The target was the flagellar transcriptional regulator FlhD from Cupriavidus.

Target sequence: MTKPGQREDRMEHATPAGTAAEETASDLVGESLREITDLNLSYLLLVQRLMRENEPEALFRLGIERKVGRVLAALTPQQMVALARSNLVLCRFRLEDSMLVAALTGAEPLHALQNMHAAIVMAAQRG

Starting nanobody, numbered sequentially along its chain: DVQLVESGGGLVQPGGSLRLSCAASESLLNIFSLAWYRQGPGEQRELVAVIIKTGLTAYADSVKGRFTISRDNAKNMVYLLMSNLRPEDTAVYYCNRVDSDPWGQGTQVTVSS

The predicted pose of the binder on its target:
């Protein structure tokens, strides 16, 4: 499903050939939305597999509440596809934006990433 | 765009098995997700199985344990192996990408005693 209004908005008064650039832009938007759907679907399927294999470990790895994990694990494939097609990336970084920006803009990003991993592990153990 | 052609349907007795095939017109390495859907008489189309590029799968509760979706990238084929078939599995089965129109012709599966 391509974005329906954007091609037509740019095609006013154009000859049939005048829509090539707008069709290309519409294709790129549609491709991006498909990529978001793919990412979301991969995430949801991974949630279900991890929750099925070992729920406490899945919740730790995913950084989600048990109630949320159980709801996601119970989705049918049709429900997962509908959710995945929301045009928004469903997962987020586990750290708050300010901490993430500070860590990644410092002098040694690799060291900062190792520290963020440790912070995530320490926070999860306390919850 | 990708062309997907379903085949392998037929008439089968309850408890029987059948393997559906979905031939893709381009490499499956370029197709992230594929799904089998079915539509029974007077029913809405239902997603019964999905497989993504990494091999992760999911199934509708009505077919779990009886149906297996798989992909063969070398042959550009996706399969649905159906076991222990029941009359309620009677439907036209469609192979499609999860976010794509149009739909193919499908392949009819009829399970009848």
């Amino acid at each position: 499903m391509t974005k329906p209004g954007q091609r037509e908005d740019r095609m006013e008064h154009a000859t049939p050939a005048g829509t090539a650039a707008e069709e290309t832009a519409s294709d790129l938007v549609g491709e991006s939305l498909r990529e978001i759907t793919d990412l979301n679907l991969s995430y949801l399927l991974l949630v279900q597999r991890l929750m099925r294999e070992n729920e406490p470990e899945a919740l730790f790895r995913l950084g989600i509440e048990r109630k949320v994990g159980r709801v996601l694990a119970a989705l049918t494939p049709q429900q997962m596809v509908a959710l995945a097609r929301s045009n928004l990336v469903l997962c987020r970084f586990r750290l708050e934006d300010s901490m993430l920006v500070a860590a990644l803009t410092g002098a040694e990003p690799l060291h900062a990433l190792q520290n963020m991993h440790a912070a995530i592990v320490m926070a999860a153990q306390r919850g | 765009d990708v062309q997907l052609v379903e085949s392998g349907g037929g008439l089968v007795q309850p408890g029987g098995s059948l393997r559906l095939s979905c031939a893709a017109s381009e490499s499956l390495l370029n197709i992230f997700s594929l799904a089998w859907y079915r539509q029974g008489p007077g029913e809405q189309r239902e997603l019964v199985a999905v497989i993504i590029k990494t091999g992760l799968t999911a199934y509708a509760d009505s077919v779990k344990g009886r149906f297996t979706i798989s992909r063969d990238n070398a042959k550009n084929m996706v399969y649905l192996l159906m076991s222990n078939l029941r009359p309620e599995d009677t439907a036209v089965y469609y192979c499609n990408r999860v976010d794509s129109d149009p739909w193919g012709q499908g392949t009819q599966v009829t399970v009848s005693s």

Every structure and every verdict on binding here came from prediction rather than measurement.

## Design 1: F32M/L56F/A58M/V98I

F32M/L56F/A58M/V98I was predicted to bind far worse than the starting nanobody, which remained the incumbent. Originally, binder F32 lay against target D38 and S42, L56 against target L45, L46 and R49, A58 against target P77, and V98 against target L41 and V81. The mutant could not be placed reliably, and no single mutation could be blamed.

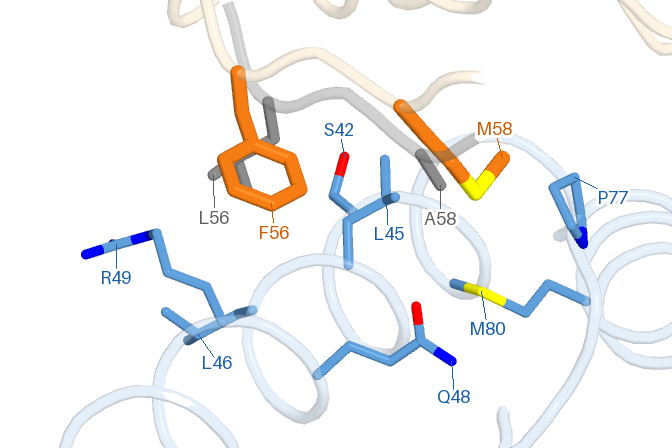
A58M and L56F near target L45, L46, R49 and P77, with old side chains gray, new ones orange and target residues blue. Dashes in these pictures mark polar contacts in a single prediction; the text follows the consensus of the predictions, so the two can differ.

## Design 2: I52V

I52V was predicted to strengthen binding and became the incumbent. In CDR2, isoleucine had touched target L41, S42 and L45; valine, one carbon smaller, kept both leucine contacts. No new interaction explained the gain.

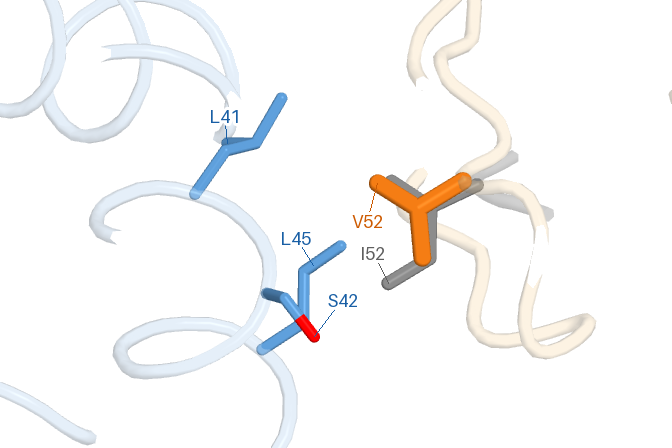
I52V beside target L41, S42 and L45.

## Design 3: V98Q

The calculation strongly disfavored V98Q. This CDR3 valine had rested on target L41 and V81, and glutamine gave no dependable model of the complex. A longer, polar side chain probably suited that hydrophobic patch poorly.

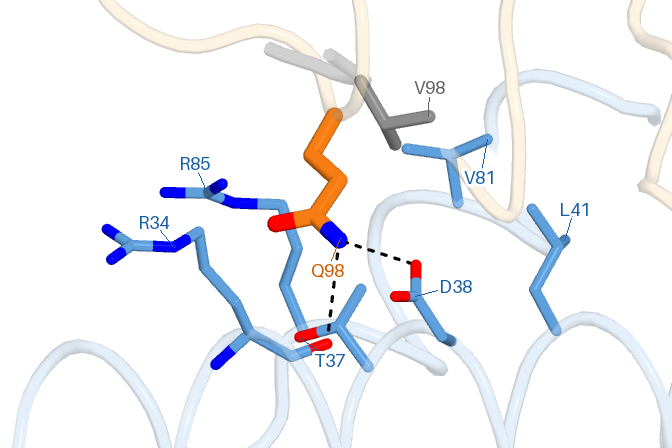
V98Q near target L41, V81 and R85.

## Design 4: D99S

D99S was expected to be a weaker binder. In the incumbent, this CDR3 aspartate lay against target R85, forming a salt bridge and a backbone hydrogen bond. Serine met target R34 instead, so losing the hold on R85 was a plausible cause.

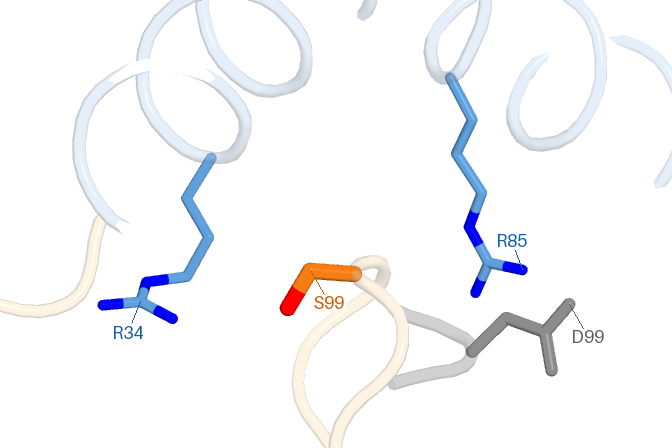
D99S near target R34 and R85, with the old binder laid onto the new pose.

## Design 5: F32M/S33A/L56Y/R97K

F32M/S33A/L56Y/R97K was predicted to impair binding severely. It altered the binder's packing residues F32 and L56, removed the S33 hydroxyl that bonded to target D38, and kept a positive charge at position 97, previously close to target R34. Without a trustworthy pose, the cause remained unclear.

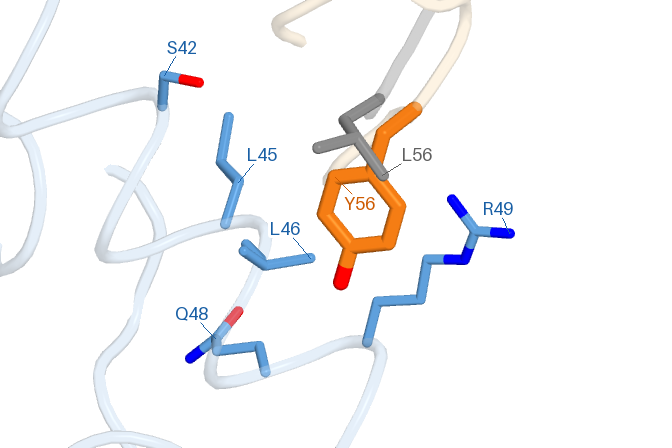
L56Y near target L45, L46 and R49.

## Design 6: Y59L

Y59L left predicted binding about the same and was not kept. Tyrosine and leucine alike only grazed target P77, suggesting that this CDR2 position contributed little. An added contact between binder L47 and target Q78 brought no evident benefit.

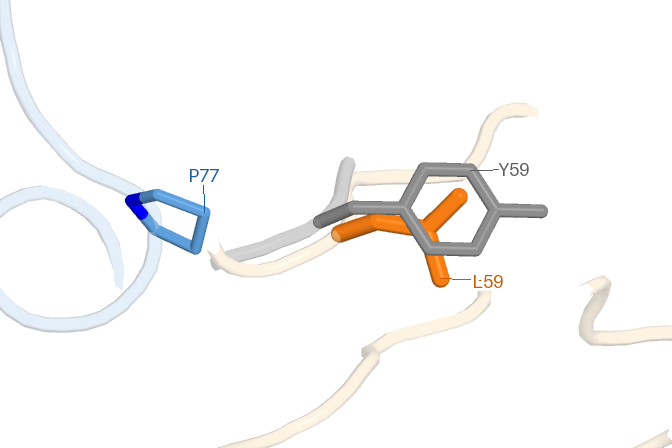
Y59L beside target P77.

## Design 7: S33A

S33A alone was predicted to weaken binding. The CDR1 serine had hydrogen-bonded to target D38, whereas alanine merely brushed target L41. Binder D99 also lost its backbone bond to target R85, although L47 gained contact with target Q78. The hydroxyl appeared valuable as a partner for the target's carboxylate.

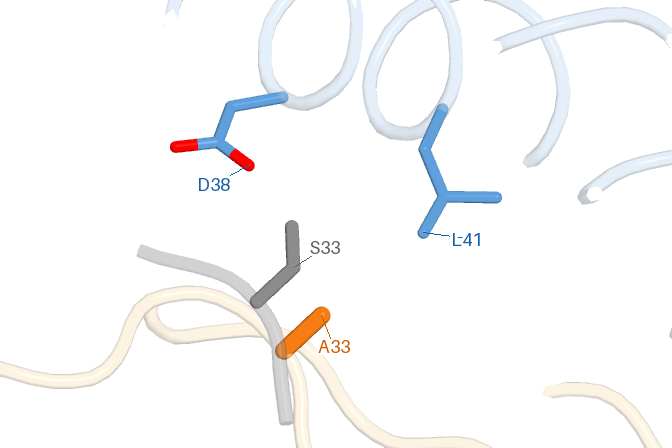
S33A near target D38 and L41.

## Design 8: L56I/A58H/Y59E/V98T

L56I/A58H/Y59E/V98T was disfavored by the calculation. Binder I56 retained target L45 but lost L46 and R49, while the larger H58 reached target L45 and M80 as well as P77. Binder E59 found no steady partner, and T98 exchanged packing on target L41 and V81 for a backbone hydrogen bond to R85.

Elsewhere, CDR1 gained contacts, but binder V52 lost target L45 and binder D99 lost its salt bridge. The losses may have outweighed the gains, though their separate effects were unknown.

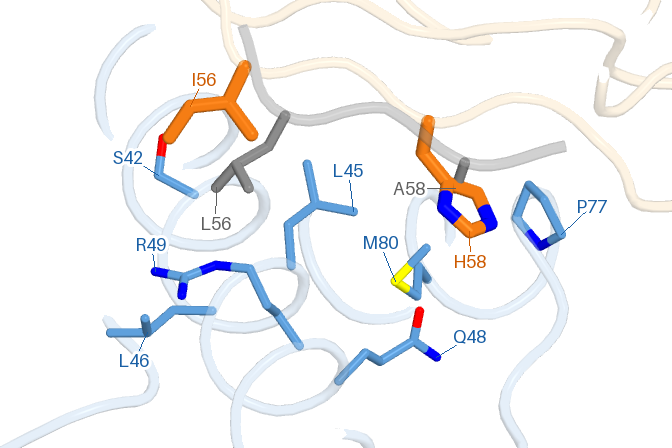
A58H and L56I near target L45, L46, R49, P77 and M80.

## Design 9: A58N

A58N was predicted to bind worse. Alanine had sat against target P77, and the asparagine variant had no reliable pose. Since methionine and histidine here had also appeared in disfavored designs, this CDR2 site possibly preferred a small side chain.

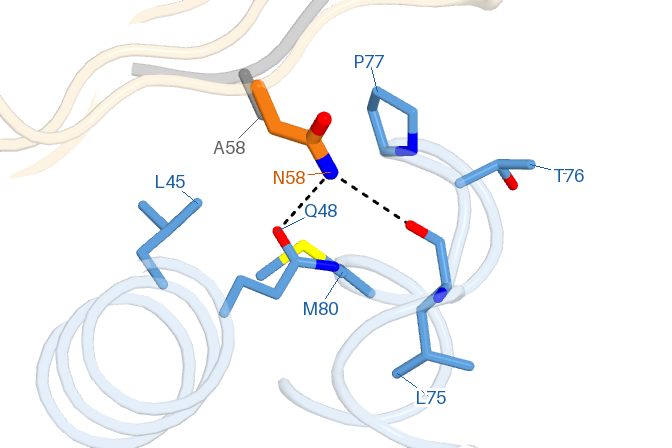
A58N near target L45, P77 and M80.

## Design 10: D99F

D99F was predicted to impair binding. The binder shifted, with phenylalanine settling against target L33 and R34 and binder L47 reaching target Q78. As with serine, the aspartate's interactions with target R85 disappeared, and the new packing apparently did not compensate.

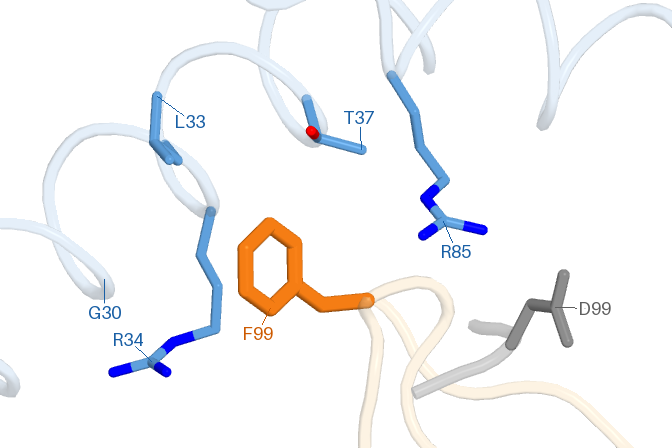
D99F near target L33, R34 and R85, with the old binder laid onto the new pose.

## Design 11: K53S

K53S was expected to be a stronger binder, and the mutation joined I52V in the incumbent. The CDR2 lysine had lacked a steady partner, but serine hydrogen-bonded to target D38 through both side chain and backbone. The short residue probably let the loop approach the carboxylate.

As the pose shifted, binder S33 added a backbone bond to that same aspartate and F32 reached target R34 and E35, while binder L56 lost target L46.

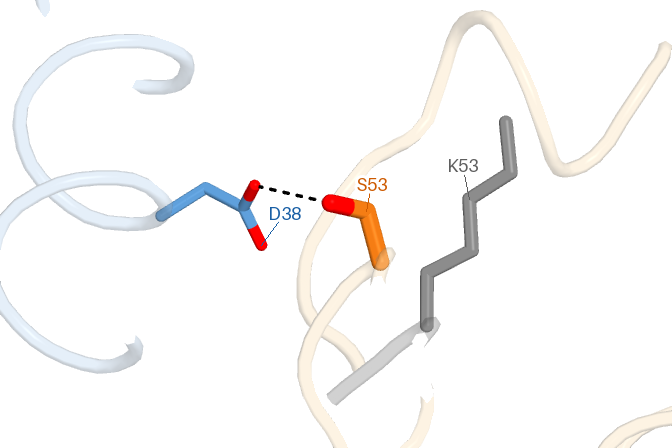
K53S beside target D38.

## Design 12: F32I/T57S/D99G/S100N

The calculation favored F32I/T57S/D99G/S100N, and all four mutations were carried forward. Binder I32 kept contact with target D38 but gave up R34 and E35. Binder S57 and N100 remained marginal to the interface, and G99 only skimmed target R85. The aspartate it replaced had already lost its salt bridge, which perhaps made it more dispensable than before.

In a shifted pose, binder L47 met target V81, and L56 gained target L46 and R49. This packing may have offset the loss of the bonds to target D38 from binder S53 and the S33 backbone, but no mutation could be credited alone.

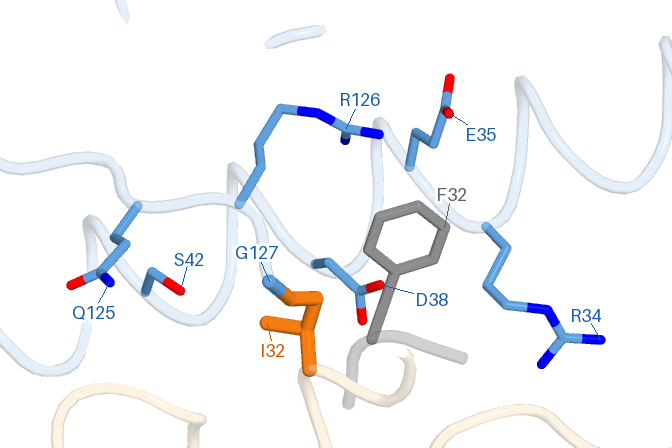
F32I near target R34, E35, D38 and S42.

## Design 13: L29F/I31R/A58S/R97N

L29F/I31R/A58S/R97N was predicted to improve binding and became the incumbent. In CDR1, R31 formed a salt bridge with target E35, where isoleucine had made no lasting contact. In CDR3, N97 still lay against target R34 but no longer confronted it with a positive charge. Binder S58, still small, stayed on target P77, and position 29 remained unengaged. Better charge matching was a reasonable explanation, though neither charge change was tested alone.

The pose moved again: binder L28 reached target E31, and S33 and S53 regained backbone bonds to target D38. Binder I32, L56 and V98 lost packing with target D38, R49 and L41, respectively.

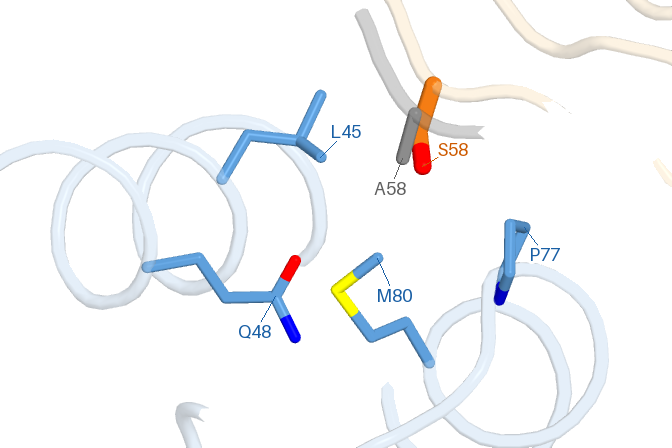
A58S near target L45, P77 and M80.

## Design 14: V52I

The reversion V52I made little difference to predicted binding, so valine stayed. Both side chains touched target L41, S42 and L45, although with isoleucine, binder L56 lost target L45. Valine's earlier advantage evidently depended on the surrounding interface.

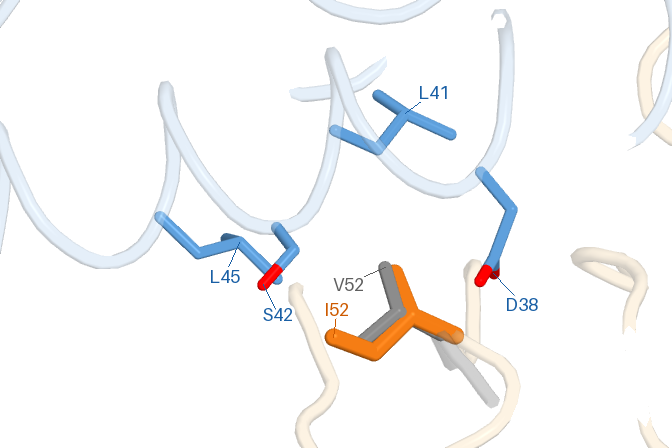
V52I beside target L41, S42 and L45.

## Design 15: L28Y/V50I/Y59D/N100D

L28Y/V50I/Y59D/N100D was expected to bind about as well as the incumbent and was not adopted. Binder Y28 kept target E31 and added a hydrogen bond to R34, I50 made fuller contact with target V81, and D59 stayed peripheral. Binder D100 traded a hydrogen bond to target R85 for a salt bridge with R34. That arginine also gained contact with binder I32 but lost its backbone bond with binder D101. Gains and losses may have cancelled.

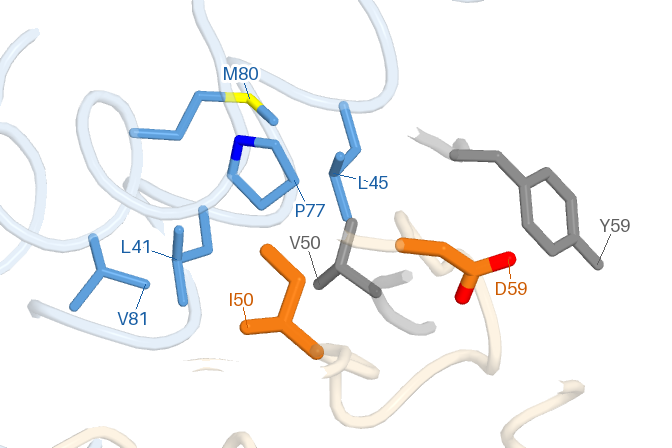
V50I and Y59D near target L41, P77 and V81.

## Design 16: I32P

I32P was predicted to weaken binding. Proline pressed against target D38, which isoleucine now scarcely reached, and binder L56 regained target R49. However, binder L28 lost target E31, and R31 lost its packing and salt bridge with target E35. Proline's constrained backbone probably disturbed its CDR1 neighbors.

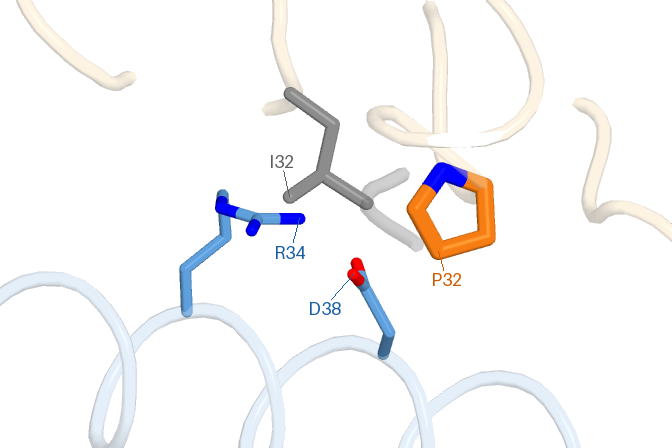
I32P near target R34 and D38.

## What the target wanted

Design 13 was the best overall and was predicted to bind far better than the start, with a confidently modelled interface. It carried L29F/I31R/F32I/I52V/K53S/T57S/A58S/R97N/D99G/S100N.

Final sequence: DVQLVESGGGLVQPGGSLRLSCAASESLFNRISLAWYRQGPGEQRELVAVIVSTGLSSYADSVKGRFTISRDNAKNMVYLLMSNLRPEDTAVYYCNNVGNDPWGQGTQVTVSS

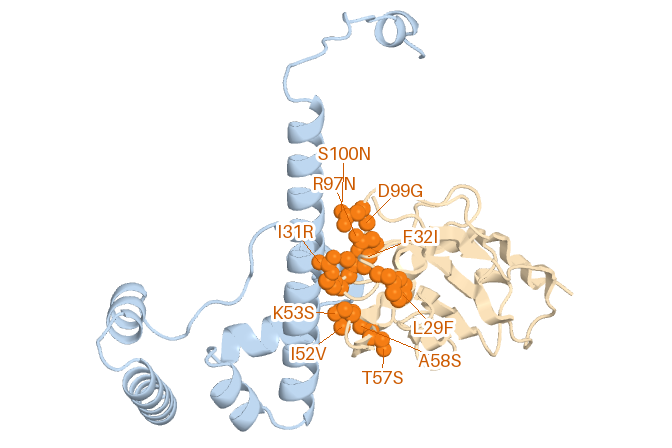
The final complex, with the target pale blue, the binder pale orange and side chains that differ from the start as orange spheres.

On the target's hydrophobic helical surface, the predictions favored aliphatic binder residues: valine or isoleucine at 52 against target L41 and L45, L56 against target L45, V98 against target V81, and framework L47 against target P77 and Q78. Binder position 58, also beside that proline, did best with alanine or serine.

On the charged surface, they favored binder serines at 33 and 53 to hydrogen-bond with target D38 and, in combination, arginine at 31 opposite target E35 and neutral asparagine at 97 beside target R34. Binder D1 and D101 also engaged that arginine, while V98 and N100 hydrogen-bonded to target R85.

The predictions disfavored binders with glutamine at 98, proline at 32, alanine at 33 or larger residues at 58, as well as replacement of D99 while it held a salt bridge to target R85.